# Mutating a minibinder against a Thiothrix DUF5082 protein

The target is a DUF5082 domain-containing protein from Thiothrix.

Target sequence: MNEKLQQLLHALAAERDEFRAGMHLLGMEAREEWEKAETQWDKLQTRMRDAGYKLQLETRDEIHDLGEGVDKLQHRLSDKMTDLRTEVVEELHELGEELADLYQKIRARFK

Starting binder sequence: SNMDYLITFFIPDALLKAAEKDKENREIYLKLYLEVLKMYEKGESLEKIIEKLEEADKEHGKDFSKPILEAALN

The two are predicted to dock like this:
């Protein structure tokens, strides 16, 4: 599951770098789409940072409760990651596909 | 930079998965998990996070950092 999302995120990052390098060649309408794409990229980056922060908050208290031992701690951390992974992977995939569509619109204007 | 998404999600995820697979070293992985998330909260760079993982290699005499980075970056 993470492999498909990671492949998408890597492809998007590479495509963004390509457009940034050629940004001065964009016409007015392509620049407008570029601005939408950069907004979507910021949403994607923000969601990933929020997911990491939420994971830290949800697991911090579990570690302070060490009276139960390492096996139970690991089980609870694994449960928290599984729940977060389900939520985050779906959201990141959706945001990432929206960004991919925006990049496709920009690329289509170069024909 | 685009590497921030790797710091916030994939490196911690790889550490938890490693703790599940390598129970002998799980306490080391769990400690690193917390330290990496704390470093992220402070805004530490990916390079500093990699250094933290490499410090664990030296401390424990075992290659922890490379498998974690391979899982997170590829």
């Amino acid at each position: 599951m993470n492999e498909k999302l990671q492949q998408l995120l890597h492809a998007l990052a590479a495509e963004r770098d390509e457009f940034r390098a050629g940004m001065h060649l964009l016409g007015m309408e392509a620049r407008e789409e570029w601005e939408k794409a950069e907004t979507q990229w910021d949403k994607l980056q923000t969601r990933m940072r929020d997911a990491g922060y939420k994971l830290q908050l949800e697991t911090r208290d579990e570690i302070h409760d060490l009276g139960e031992g390492v096996d139970k701690l690991q089980h609870r951390l694994s449960d928290k990651m599984t729940d977060l992974r389900t939520e985050v992977v779906e959201e990141l995939h959706e945001l990432g596909e929206e960004l991919a569509d925006l990049y496709q619109k920009i690329r289509a204007r170069f024909k | 930079s685009n590497m921030d998404y790797l710091i916030t999600f994939f490196i911690p995820d790889a550490l938890l998965k490693a703790a599940e697979k390598d129970k002998e070293n799980r306490e080391i992985y769990l400690k690193l998990y917390l330290e990496v998330l704390k470093m992220y909260e402070k805004g530490e760079s990916l390079e500093k996070i990699i250094e933290k993982l490499e410090e664990a290699d030296k401390e424990h005499g075992k290659d922890f950092s490379k498998p974690i980075l391979e899982a997170a970056l590829n």

Every structure and outcome here is a computed prediction, not a laboratory measurement.

## Helix 1 and the ends of the binder

If A19Q were made in helix 1 of the binder, would predicted binding suffer?

Prediction: Yes, it would suffer relative to the parent, the best design so far and here the starting sequence. Binder Ala19 makes a backbone hydrogen bond to target Gln74, whereas the mutant cannot be placed reliably on the target. The longer side chain may not fit, but no dependable contacts confirm this. Ala19 stays.

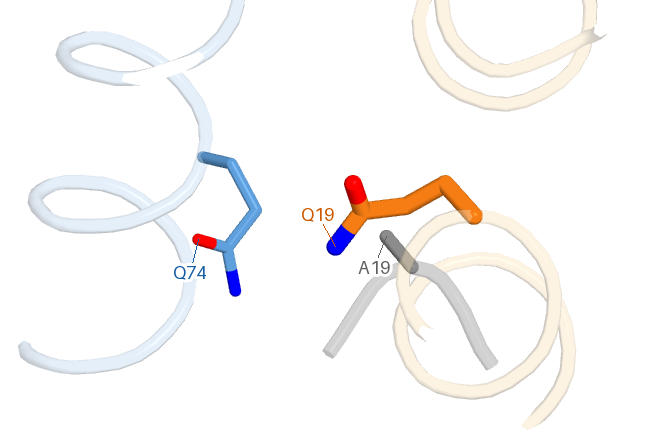
A19Q beside target Gln74, with the old side chain gray, the new one orange and target residues blue. Only one of the repeated predictions is pictured each time, with dashes for its possible hydrogen bonds; the text goes by what most predictions agree on, which may be fewer bonds.

Would N2H be a gain or a loss for modelled binding?

Prediction: Neither one. Binder Asn2, at the start of helix 1, only grazes target Ala13, Trp41 and Gln45, and histidine just brushes the last two. Such a loosely engaged position probably has little to lose. The parent is unchanged.

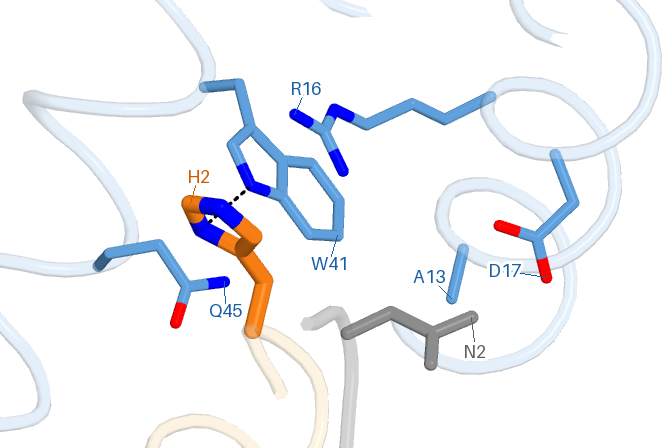
N2H with target Ala13, Arg16, Asp17, Trp41 and Gln45.

Is F9I, in helix 1, expected to strengthen binding?

Prediction: No, it probably weakens it. Binder Phe9 rests against target Arg85 and Val88, and with isoleucine no trustworthy bound arrangement emerges. Both side chains are hydrophobic, which suggests that the reach or flat shape of the ring matters too. Phe9 is retained.

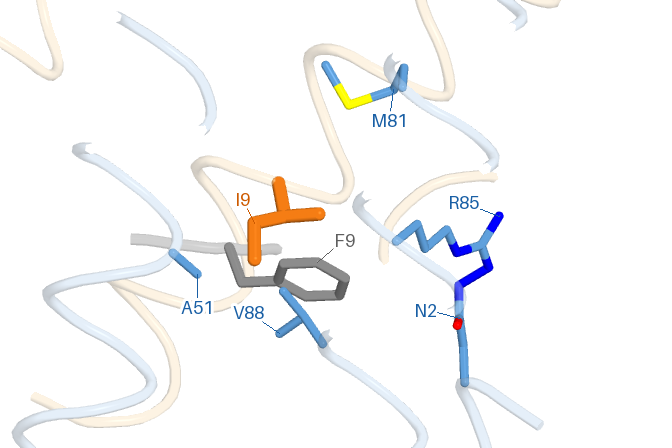
F9I with target Asn2, Ala51, Met81, Arg85 and Val88.

If A72V were made in helix 4, would computed binding suffer?

Prediction: No, it would hold steady. The backbone hydrogen bond at this binder position moves from target Gln6 to His10, while binder Leu73 gives up its own bond to that histidine. Among other changes, binder Tyr33 loses its hydrogen bond to target Thr59. The reshuffling brings no clear advantage, and Ala72 stays.

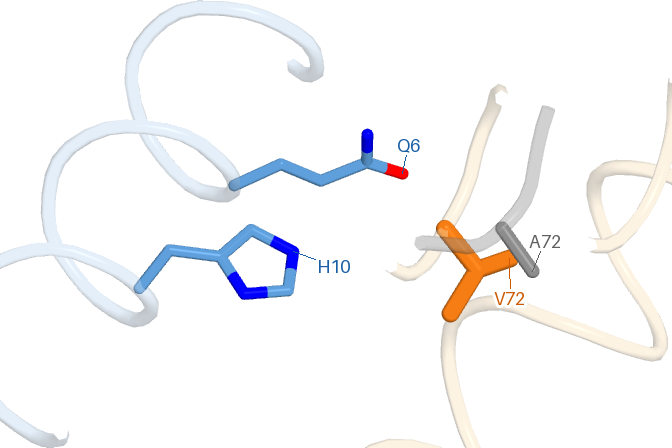
A72V near target Gln6 and His10.

## Helix 2 and the C-terminal loop

Would Y33F be a gain or a loss for predicted binding?

Prediction: A gain. Binder Tyr33, in helix 2, touches target Thr59 and hydrogen-bonds to it. Phenylalanine gives up that bond but nestles among target Leu55, Thr59, Leu77 and Met81. This largely nonpolar patch seems to suit a plain ring better than one carrying a hydroxyl, which is costly to bury. The mutant becomes the parent.

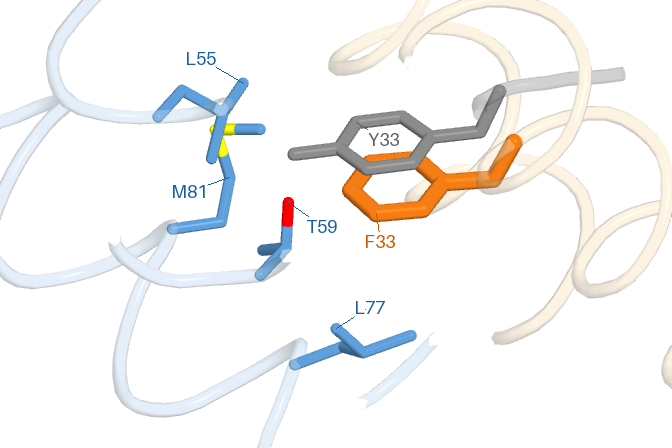
Y33F among target Leu55, Thr59, Leu77 and Met81.

Is F33Q, at the same position, expected to strengthen binding?

Prediction: No, it probably weakens it greatly. Glutamine puts a flexible polar amide where the ring meets target Leu55, Thr59, Leu77 and Met81, and the mutant has no reliable docked position. Taken together, the three residues tried here suggest that this site wants nonpolar bulk. Phe33 stays.

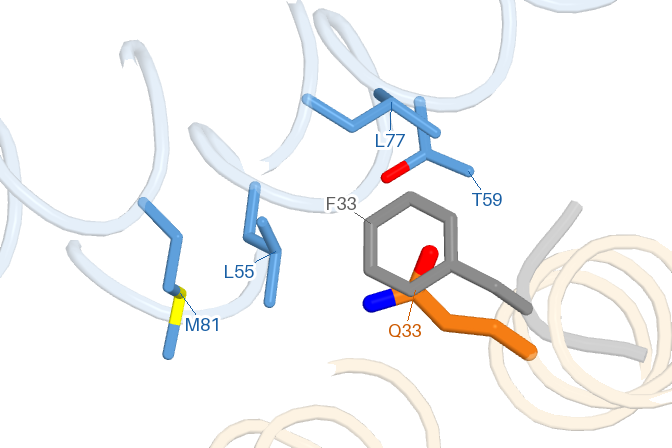
F33Q with target Leu55, Thr59, Leu77 and Met81.

If R26K were made in helix 2, would modelled binding suffer?

Prediction: No, it would hold steady. Like binder Arg26, lysine lies against target Val70, forms a salt bridge with Asp71 and hydrogen-bonds to Gln74. Some contacts come and go elsewhere, but either long, positive side chain appears able to do this job. The parent keeps arginine.

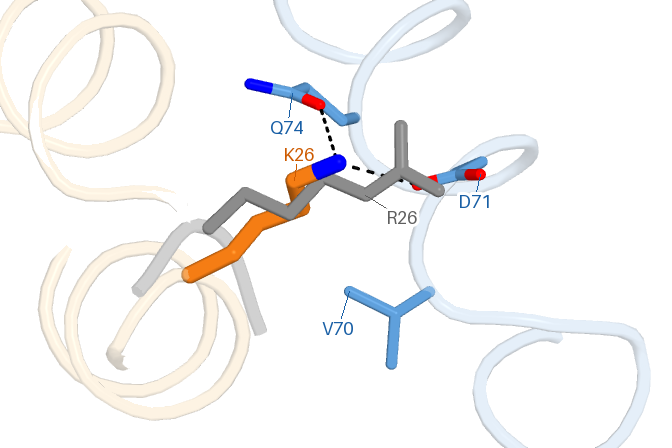
R26K facing target Val70, Asp71 and Gln74.

Would N74D, at the binder's last residue, be a gain or a loss for computed binding?

Prediction: Neither one. Binder Asn74 sits in a loop and only skims target Gln6 and His10, and aspartate skims His10 alone. The added charge gains no firm partner, which may be why it matters so little. The mutation is not carried forward.

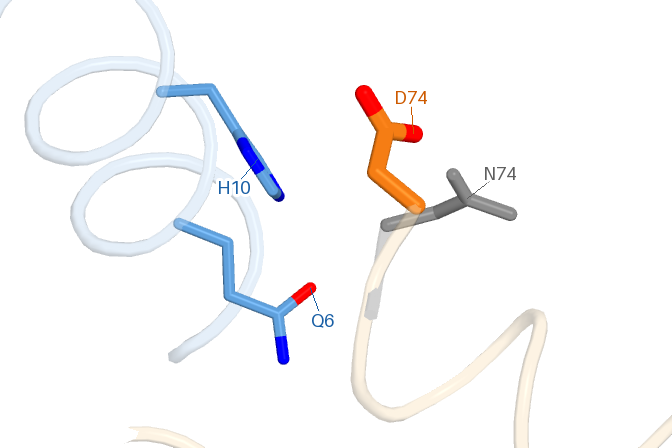
N74D near target Gln6 and His10.

Is Y40F, in helix 2, expected to strengthen binding?

Prediction: Yes, likely. In the parent, binder Tyr40 has only glancing contact with target Arg49 and Gln56, while phenylalanine settles against target Arg49, Gly52 and Tyr53. Glycine leaves a hollow on a helix surface, and the ring may fit it better without a hydroxyl. Other changes, including a salt bridge from binder Asp4 to target Arg49, may contribute. Y40F joins Y33F in the parent.

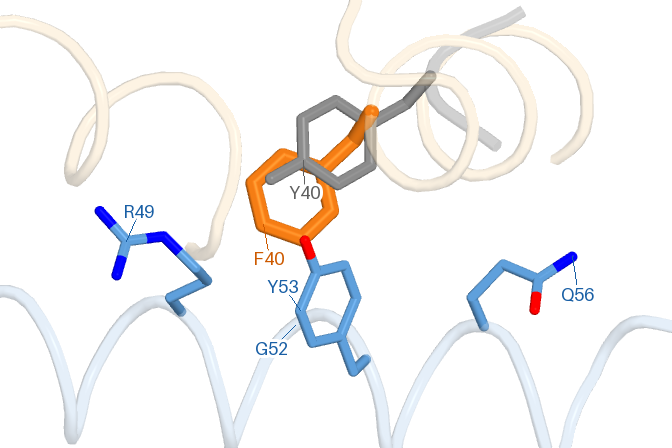
Y40F with target Arg49, Gly52, Tyr53 and Gln56.

## The N-terminal stretch of helix 1

If P12G were made, would predicted binding suffer?

Prediction: No, it would actually improve. Binder Pro12 has no consistent target contact, and glycine only brushes target Leu55 and Met81, but the binder shifts on the target. Binder Asn2 now hydrogen-bonds to target Gln45 and lies against Gln45 and Arg49. Binder Asp4 loses its salt bridge, and binder Tyr5 leaves target Leu9 and His10. Proline distorts helices, so removing it may let helix 1 seat differently. P12G is carried forward.

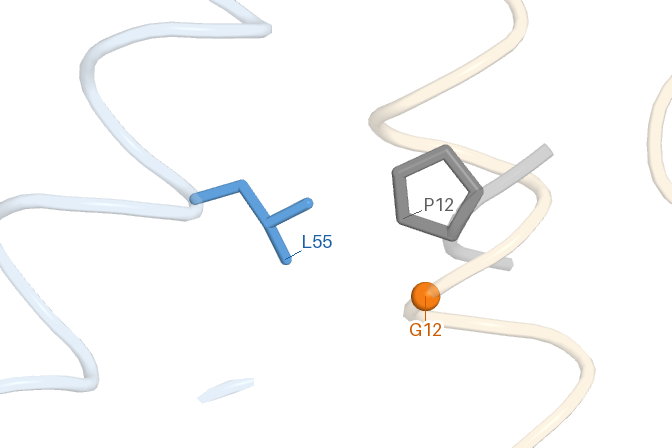
P12G beside target Leu55.

Would N2F be a gain or a loss for modelled binding?

Prediction: A loss. Phenylalanine still lies against target Gln45 and Arg49, but its ring cannot replace the hydrogen bonding of the asparagine amide, and the bond to Gln45 is now a backbone one. A polar side chain seems useful now that this position is engaged. The neutral N2H result comes from before the shift, when it hardly reaches the target. Asn2 stays.

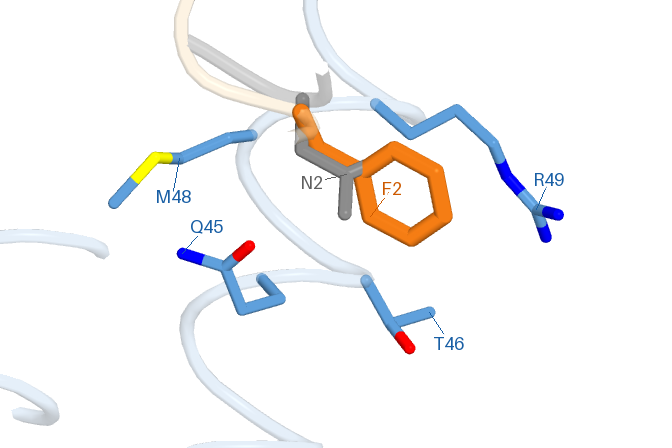
N2F with target Gln45, Thr46, Met48 and Arg49.

## The middle of helix 2, and helix 4

Is L34K expected to strengthen binding?

Prediction: No, it is probably neutral. Binder Leu34 rests on target Ile63, and lysine keeps that contact, presumably through its hydrocarbon stem. Elsewhere, binder Lys23 gains a salt bridge to target Asp71, while binder Glu20 loses hold of target Ser78. The parent keeps leucine.

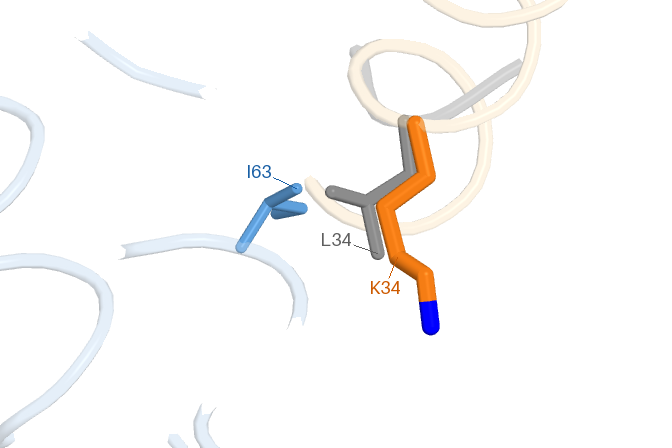
L34K beside target Ile63.

If L30I were made, would computed binding suffer?

Prediction: No, it would improve. Binder Leu30 meets target Gln74, and isoleucine reaches both Gln74 and Val70. The two side chains are isomers, so branching nearer the backbone probably gives a better match to the target helix. The gain comes even though binder Glu20 releases target Ser78 and binder Arg26 releases target Val70. L30I enters the parent.

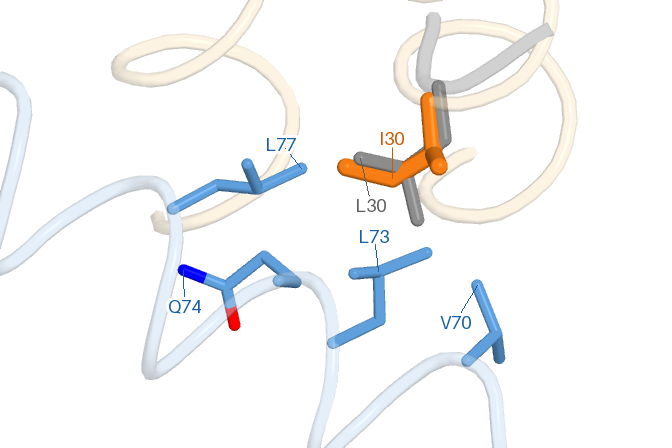
L30I with target Val70, Leu73, Gln74 and Leu77.

Would A72L, in helix 4, be a gain or a loss for predicted binding?

Prediction: A large loss. Binder Ala72 has no stable target contact in this parent, while leucine makes a backbone hydrogen bond to target Gln6, and further contacts appear elsewhere. The contacts do not explain the result. Valine is tolerated in the starting design, so either leucine's greater length or the changed parent may be responsible. Ala72 stays.

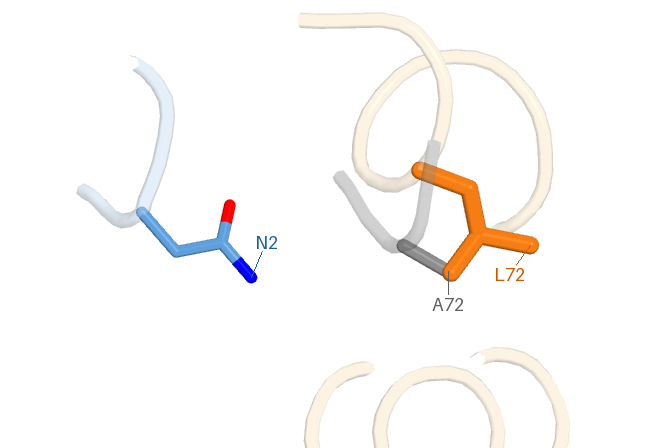
A72L with target Asn2.

## The target-facing sides of helices 1 and 2

Is F9Y expected to strengthen binding?

Prediction: No, it probably weakens it sharply. Binder Phe9 is by now surrounded by target Ala51, Leu55, Met81, Leu84, Arg85 and Val88. Tyrosine adds a hydrogen bond to the backbone of target Arg85 but loses the packing against Leu84 and Arg85. The bond apparently cannot repay the cost of fitting a hydroxyl into a mostly hydrophobic pocket. With isoleucine also disfavored, the site seems selective for both shape and polarity. Phe9 stays.

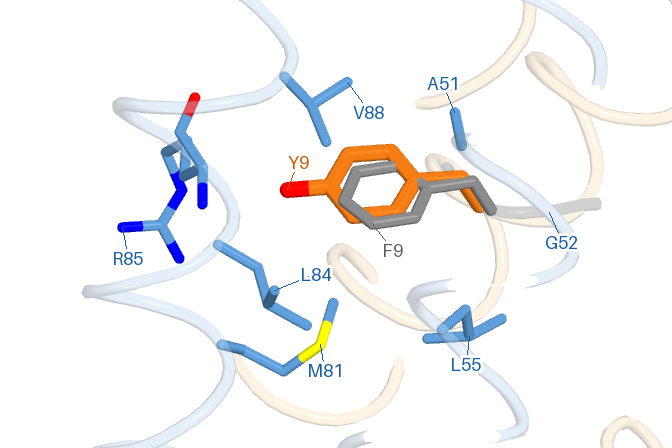
F9Y among target Ala51, Gly52, Leu55, Met81, Leu84, Arg85 and Val88.

If E27L were made in helix 2, would modelled binding suffer?

Prediction: Yes, it would suffer. Binder Glu27 and its leucine replacement both lean on target Val70, so the contacts leave the loss unexplained. A hydrophobic neighbor on the target does not always call for a hydrophobic side chain. Glutamate is retained.

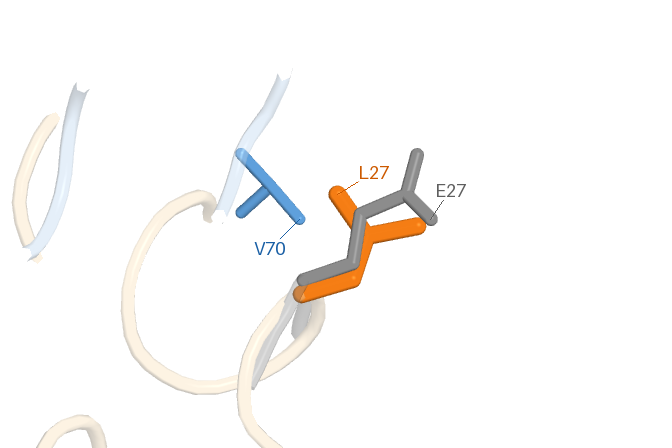
E27L beside target Val70.

Would R26E be a gain or a loss for computed binding?

Prediction: A loss. Binder Arg26 forms a salt bridge with target Asp71. Glutamate fits against target Val70, Asp71 and Gln74, but places one negative charge beside another. Since lysine is tolerated here, charge reversal is the likely cause. Arg26 stays.

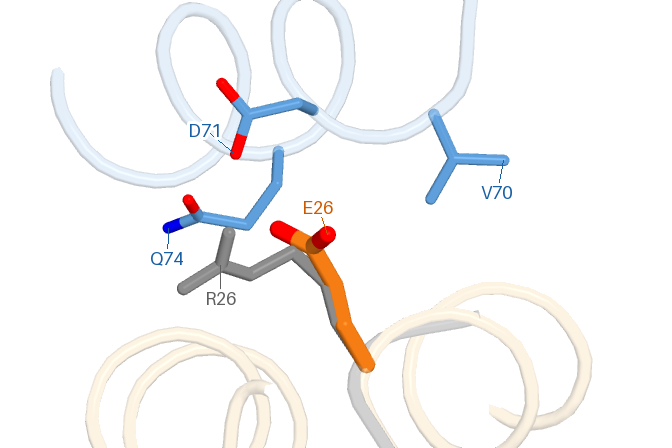
R26E facing target Val70, Asp71 and Gln74.

Is Y5T, in helix 1, expected to strengthen binding?

Prediction: No, it probably weakens it. Binder Tyr5 spans target Arg49 and Tyr53, whereas the shorter threonine reaches only Arg49. Binder Phe40 also loses contact with target Tyr53, suggesting that the three rings support one another. The parent keeps Tyr5.

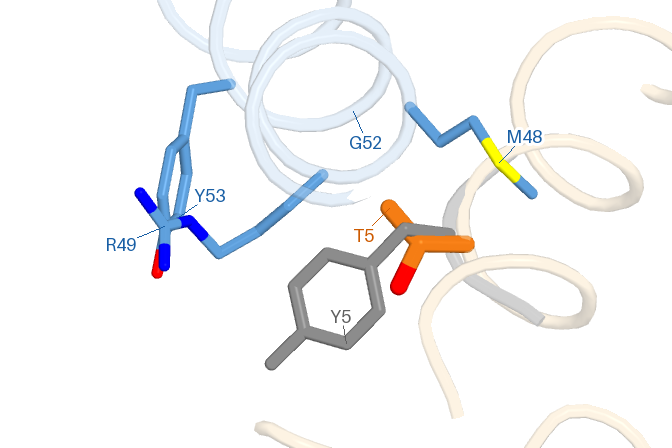
Y5T with target Met48, Arg49, Gly52 and Tyr53.

If L6I were made in helix 1, would predicted binding suffer?

Prediction: Yes, severely. Binder Leu6 and isoleucine both touch target Met48 and Leu92, so the contacts alone give no reason. Branching near the backbone may fit poorly here, although the same substitution helps at binder position 30. Leu6 stays.

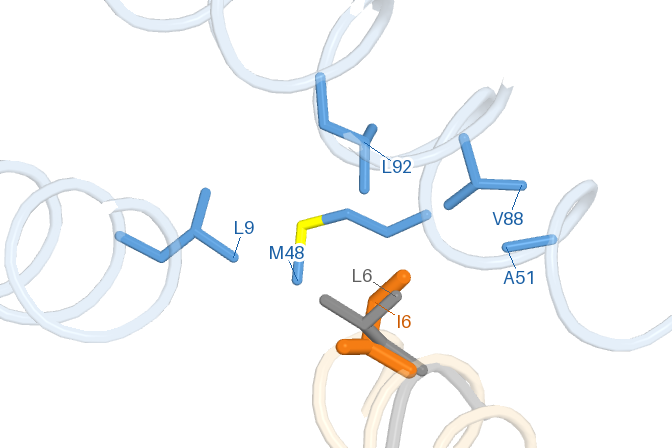
L6I among target Leu9, Met48, Ala51, Val88 and Leu92.

## The whole interface

The best design combines P12G, L30I, Y33F and Y40F, and is predicted to bind far better than the starting binder, with a confidently modelled interface.

Final binder sequence: SNMDYLITFFIGDALLKAAEKDKENREIYIKLFLEVLKMFEKGESLEKIIEKLEEADKEHGKDFSKPILEAALN

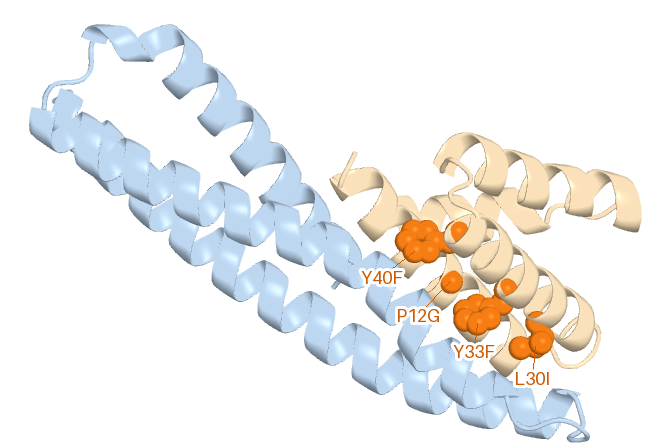
The final complex, with the target pale blue, the binder pale orange and the side chains that differ from the start as orange spheres.

The predictions favor a hydrophobic face built from binder helices 1 and 2. Phenylalanine is preferred over tyrosine at binder position 9, in the pocket around target Leu84 and Val88, at position 33, against target Leu55 and Leu77, and at position 40, over target Gly52 and Tyr53. Around these rings, the binder does best with a large aromatic residue at 5, leucine at 6, isoleucine at 30 and glycine in place of proline at 12.

At the edges, the models favor a positive charge at binder position 26 for target Asp71, a hydrogen-bonding asparagine at binder position 2 for target Gln45, and keeping binder Glu27. Binder positions 34 and 74 tolerate the charged replacements tried. The changes they disfavor in the binder are added polar groups on the phenylalanine sites, short branched residues at 5, 6 or 9, a negative charge at 26, phenylalanine at 2, glutamine at 19, and leucine at 27 or 72.